Editing a minibinder against STN1

The surface this binder covers is a mostly helical face of CST complex subunit STN1 from Plasmodiidae, bordered by strand and loop residues. It mixes aromatic and aliphatic side chains with serines and aspartates. The binder, a 77-residue minibinder, meets it mainly through two helices.

Target sequence: MDMNFGFGNDAFFEQGNRSTDKEDTEKIKKNESSEIIKKNNEIDEEKELPKELCVPVTIKLLLNKMANNEEFKIHDFQISGIIVFGKVCKIKELASATIFEICDYTGNIEAKYNKDAKNEKVKNHIESIKVNDHIKVVGVVYSPESKTELVQISISYINKVDDWVSYFSYFTSDVIYCYLKLLKLKNIYASNGTINEEKPWSHITLDSYYNHMDDIDTDIIKYLHTTAEKYANQQDIFNNLQKYHSEMNIKKSLTKLIEQYDLAQYEDIISIP

Starting binder: MTEKELERLKAPLKRSVEIGKGLSPEAKKKVLDILEAGFEYLKDEFDSPDYEERVEKILDGIENDDTEKAKEEVDKL

Co-folded model of the target and the binder:
Amino acid sequence: MDMNFGFGNDAFFEQGNRSTDKEDTEKIKKNESSEIIKKNNEIDEEKELPKELCVPVTIKLLLNKMANNEEFKIHDFQISGIIVFGKVCKIKELASATIFEICDYTGNIEAKYNKDAKNEKVKNHIESIKVNDHIKVVGVVYSPESKTELVQISISYINKVDDWVSYFSYFTSDVIYCYLKLLKLKNIYASNGTINEEKPWSHITLDSYYNHMDDIDTDIIKYLHTTAEKYANQQDIFNNLQKYHSEMNIKKSLTKLIEQYDLAQYEDIISIP
Amino acid sequence: MTEKELERLKAPLKRSVEIGKGLSPEAKKKVLDILEAGFEYLKDEFDSPDYEERVEKILDGIENDDTEKAKEEVDKL
């Protein structure tokens, strides 16, 4: 199983909802942000784990993003690991490392394996790779420290691929899919920010009692003020605020406001007391 | 390339064609660039003298959002 290398070809879909076809909706409107939260809880209580994305890329895509000593990002998402596939064009043996030059017809890149005498099986595998072999490499890319240095991949996993023609077609499709998936996700985040500027309740001014509340809290209260009777059912609140806030955050805000007695609830009706 | 390998190659290519439908011009250009590089990488594995012509037709179909034409040309590889 090649899943230990940042989840191989499904690292982008490490959650169980990979087939929902609504992944942009699920991530942004996350009633199901439990997958992200579950992922954070599995690794540690830290909440900044999107940096564990491991994505397939062409060499050109990688080099274009690294040309200015910038962190490797796709559509503003930081990428912690990459997968490349190509033909071995050259092998350099150094005392402490083996360096493979990989060509995928979009460019050439070096991939460095630091020798580790502890693992004879890995050592024998590395030595079995020859020029003109097709290989899959998983690893981390670092910005070069000077303009004269080449961008290198620090190899975490390397494997020779014997049925490379079939694999290449799937790899190419996965590169396209991941690139477009991240673009779709970026556009959703941008749309949510833009939508917040067109709120129907923007004309309502709340008194100073509400000055300590965050934007979601005040949006709910302002929305209720637009209703003739200062109440709405919970579904109406979700339908009108989902354009600007995630459903999970709306639920959290409603729960907080009710517990603090800033809103009242009777059955599914929410009101200003 | 064997007939089995060729048929296994076609499904992922058709998936790429479908994903390319309806993209903005910038995103579509990126998809076309990736596919064009992939076809160049594979060219020596095909024995067909019509390979480059078929690739052009596949890419043109994607560029014009004619996914059925593009998929049809994939089947002719």

All structures and effects on binding described here are computed, not measured. Each candidate is one edit to the reference, meaning the best design so far, and is compared with it. The starting binder is the first reference.

Candidate 1. After R8M, does the binder attach to the target better than before? Prediction: no, it attaches less well. In the reference, R8 on binder helix 1 forms a salt bridge with target D163. Methionine has no charge to sustain that pairing, which may explain the result, but the candidate cannot be placed reliably on the target.

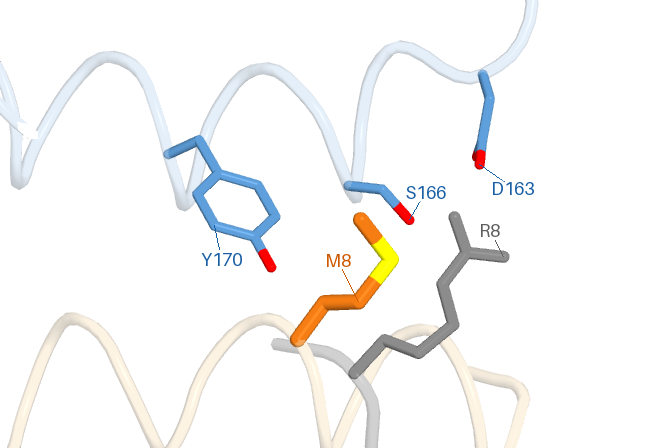
R8M beside target D163, S166 and Y170, with the old side chain gray, the new one orange and target residues blue. Here and below, any dashes link polar atoms that lie close in one sampled model; the description keeps to bonds found in a majority of the models.

Candidate 2. Suppose E5L is swapped in: is that an upgrade for binding? Prediction: no, a downgrade. Binder E5, on helix 1, lies close to target D163, which is also negative. Leucine removes that like-charge pairing, yet no dependable complex emerges. Perhaps a greasy side chain is poorly suited to this polar spot.

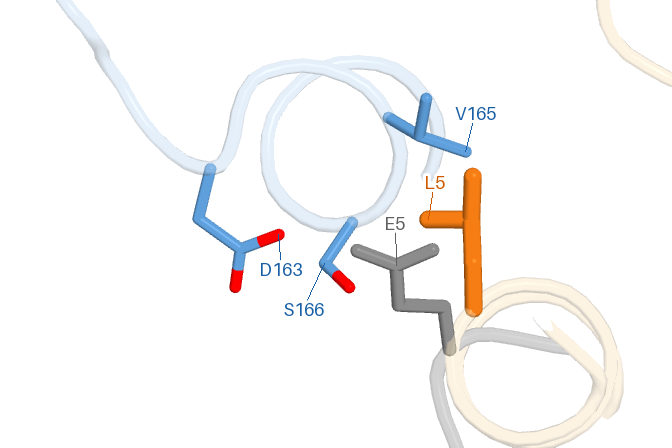
E5L laid onto the reference pose, with target D163, V165 and S166.

Candidate 3. Is R8Y an improvement on the reference? Prediction: no, a step backward. Tyrosine can form hydrogen bonds but lacks the positive charge that arginine presents to target D163. The binder's placement is uncertain, so the lost salt bridge is only a likely cause.

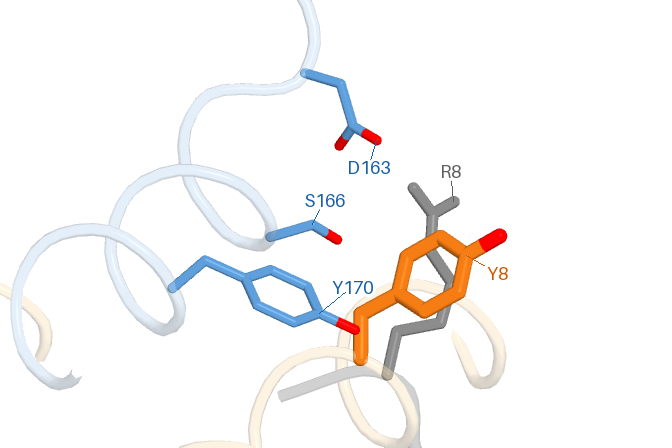
R8Y laid onto the reference pose, with target D163, S166 and Y170.

Candidate 4. Does the Y41K variant bind more tightly than the reference? Prediction: no, less tightly. Y41, on binder helix 2, nestles against target D104, Y105, W164 and F168. A flexible, charged lysine is probably a poor substitute for a ring in such aromatic company, though there is no trustworthy bound arrangement to inspect.

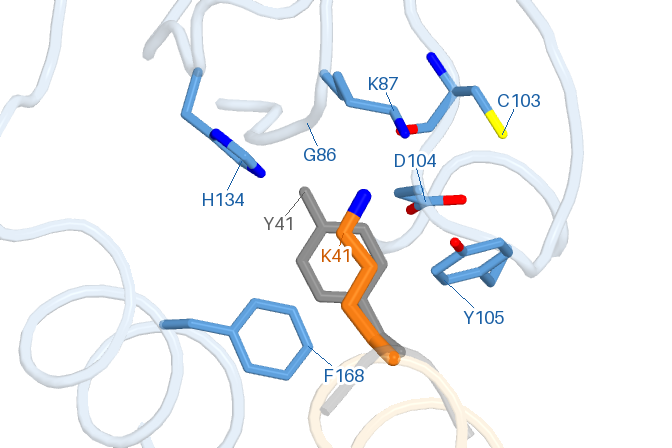
Y41K laid onto the reference pose, with target residues including D104, Y105, H134 and F168.

Candidate 5. With R15H, does the binder attach better? Prediction: no, it attaches less well. From binder helix 1, R15 makes a hydrogen bond to target S173 and a salt bridge with target D174. Histidine is shorter and mostly neutral, so it plausibly cannot keep both. Where this candidate sits remains unresolved.

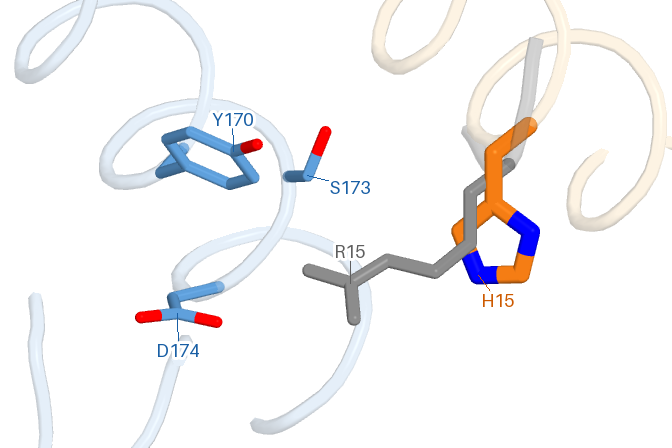
R15H with target Y170, S173 and D174.

Candidate 6. Would swapping in E5S be an upgrade? Prediction: no, more of a wash. Serine turns the like-charge pairing with target D163 into a hydrogen bond, for no clear benefit. Taken with E5L, this suggests that polarity matters more here than charge. The starting binder remains the reference.

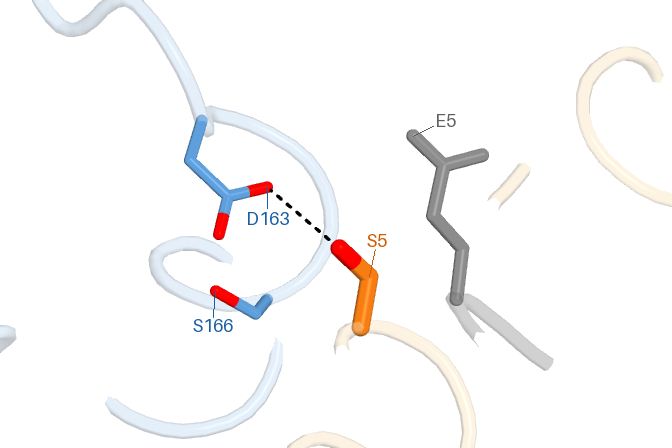
E5S with target D163 and S166.

Candidate 7. Does K30F improve on the reference? Prediction: yes, a large improvement. On binder helix 2, both the old lysine and the new phenylalanine rest against target Y179, but a nonpolar ring probably makes a better partner for the tyrosine. Elsewhere, binder L9 gains a backbone hydrogen bond to target S169, while binder V31 loses touch with target L180. K30F is carried forward in the new reference.

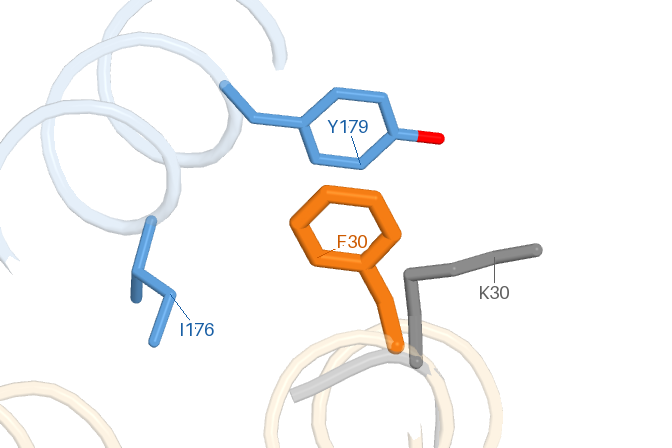
K30F with target I176 and Y179, the old binder laid onto the new pose.

Candidate 8. Does R8Q make the binder hold on more tightly? Prediction: no, less tightly. Glutamine leans on target S166 in place of the salt bridge to D163. Binder L9 also loses its hold on target S169, hydrogen bond included, while binder E40 picks up target Y105. Again, the missing positive charge is a plausible cause.

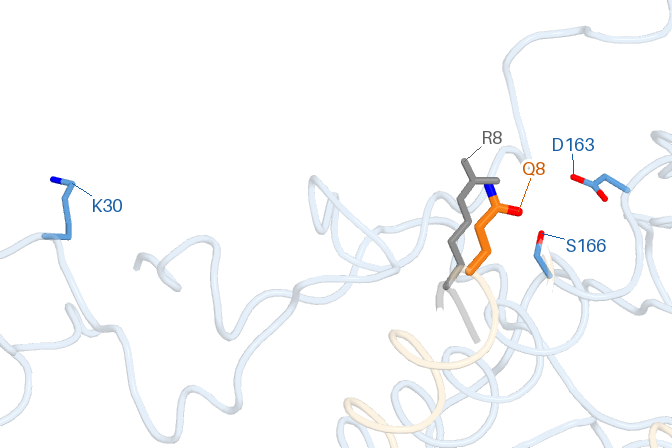
R8Q with the target's K30, D163 and S166.

Candidate 9. After L13A, is attachment better than before? Prediction: no, it is poorer. L13, on binder helix 1, only grazes target S169, and alanine makes no lasting contact, so direct contacts explain little. Binder M1 and E5 draw away from the target and L9 loses its backbone hydrogen bond, while R8 bonds to target S166 and A37 meets target Y105. Leucine may help hold the binder's helices in position.

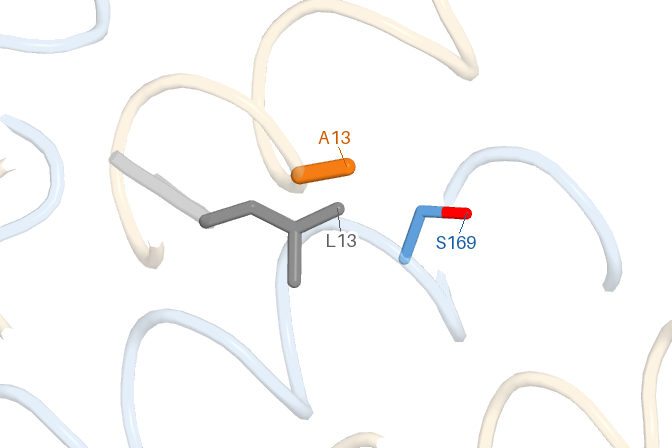
L13A with target S169.

Candidate 10. Suppose R8E goes in: is that an upgrade? Prediction: no, a downgrade. Glutamate forms a hydrogen bond with target S166, and binder A37 reaches target Y105. However, the salt bridge with target D163 gives way to neighboring negative charges, which likely outweighs those gains.

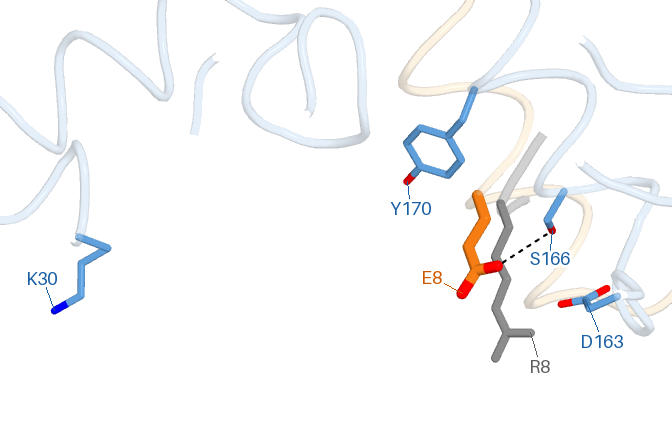
R8E with the target's K30, D163, S166 and Y170.

Candidate 11. Is the L9I variant an improvement? Prediction: no, roughly equal. L9, on binder helix 1, touches target V165 and S169, with a backbone hydrogen bond to the latter. Isoleucine keeps only V165. Binder A37 gains target Y105, while M1 leaves target V165 and E5 moves away from target D163. These changes may offset one another, and the reference keeps leucine.

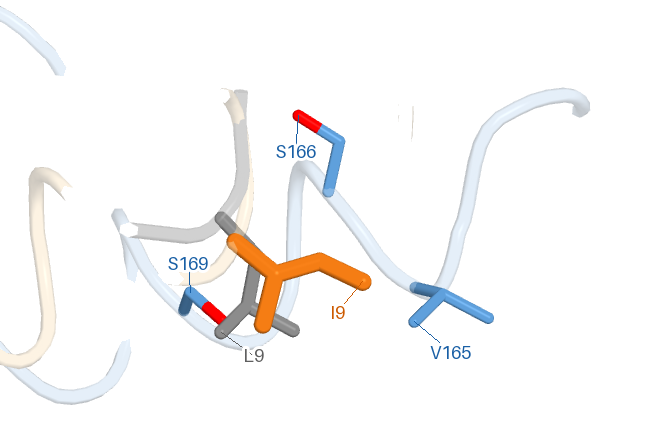
L9I with target V165, S166 and S169.

Candidate 12. Does the I34K variant bind more tightly than the reference? Prediction: no, far less tightly. I34, on binder helix 2, lies against target Y105 and I176. Lysine keeps I176 but exchanges Y105 for target T58. Binder A37 now touches Y105, and binder L9 loses its packing against target S169. The likely cost is a charge pushed into a largely nonpolar patch, where it must shed water.

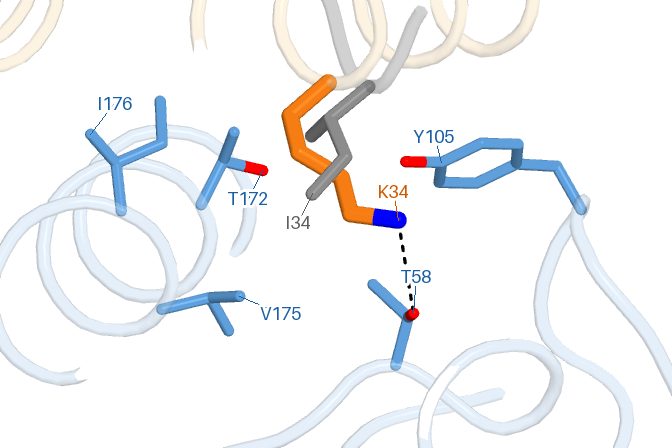
I34K with target T58, Y105, T172, V175 and I176.

Candidate 13. Does the binder attach better after Y41E? Prediction: no, it attaches less well. In this reference, binder Y41 sits among target Y105, W164 and F168 and forms a hydrogen bond with H134. Glutamate retains only Y105 and F168, and binder L9 loses its contacts with target S169. With both lysine and glutamate ranking lower, the site appears to prefer a ring to either charge.

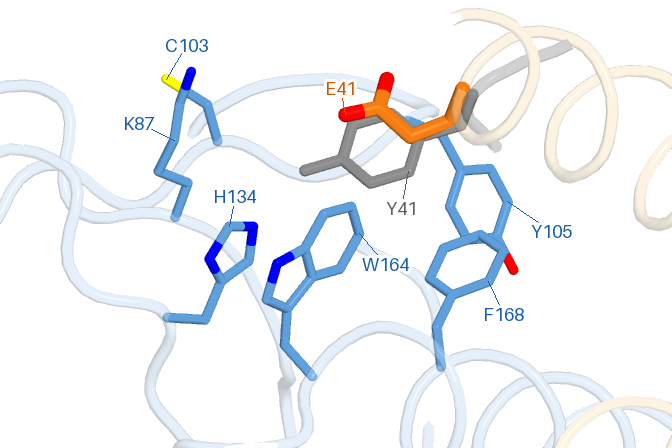
Y41E with target residues including Y105, H134, W164 and F168.

Candidate 14. Would swapping in I19Y be an upgrade for binding? Prediction: yes, a large upgrade. I19, on binder helix 1, touches target Y177, whereas tyrosine spans both I176 and Y177. The larger side chain plausibly covers this patch more fully, although the binder also shifts on the target, so the benefit may not be purely local. I19Y is carried forward.

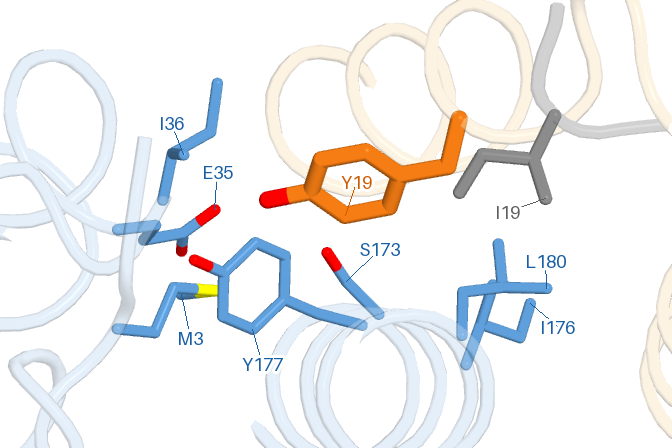
I19Y with target residues including S173, I176, Y177 and L180.

The best design overall is K30F+I19Y. Its predicted binding ranks far above that of the start, and its interface is modelled with confidence.

Final binder: MTEKELERLKAPLKRSVEYGKGLSPEAKKFVLDILEAGFEYLKDEFDSPDYEERVEKILDGIENDDTEKAKEEVDKL

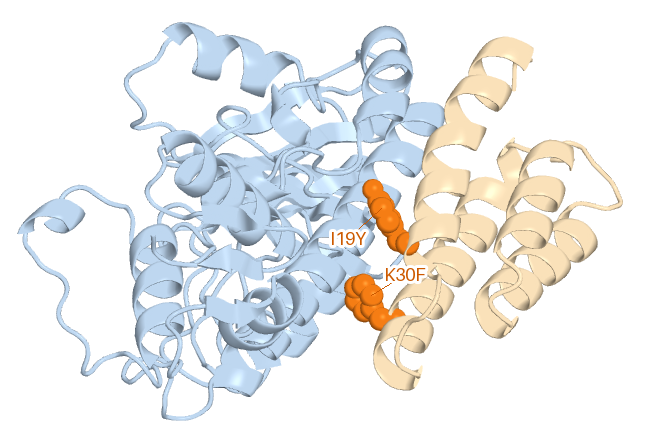
The whole final complex, with the target pale blue, the binder pale orange and the K30F+I19Y side chains as orange spheres.

What does this target want from a binder? The predictions favor aromatic side chains at binder positions 19 and 30: tyrosine against target I176 and Y177, and phenylalanine against target Y179 and, in the final complex, L61. They also favor keeping nonpolar I34 beside target I176, and Y41 among target Y105, H134, W164 and F168. Binder L23, V31, L35 and L42 extend this nonpolar face, though no candidate tests them.

On binder helix 1, the predictions favor arginine at position 8, paired with target D163, over every replacement tried. Leucine is preferred to alanine at 13. Arginine is preferred to histidine at 15 in the starting design, although its contacts are absent from the final interface. Position 5 accepts glutamate or serine, and position 9 leucine or isoleucine. The predictions argue against leucine at 5, losing the positive charge at 8, a charged residue at 41 and, most strongly, lysine at 34.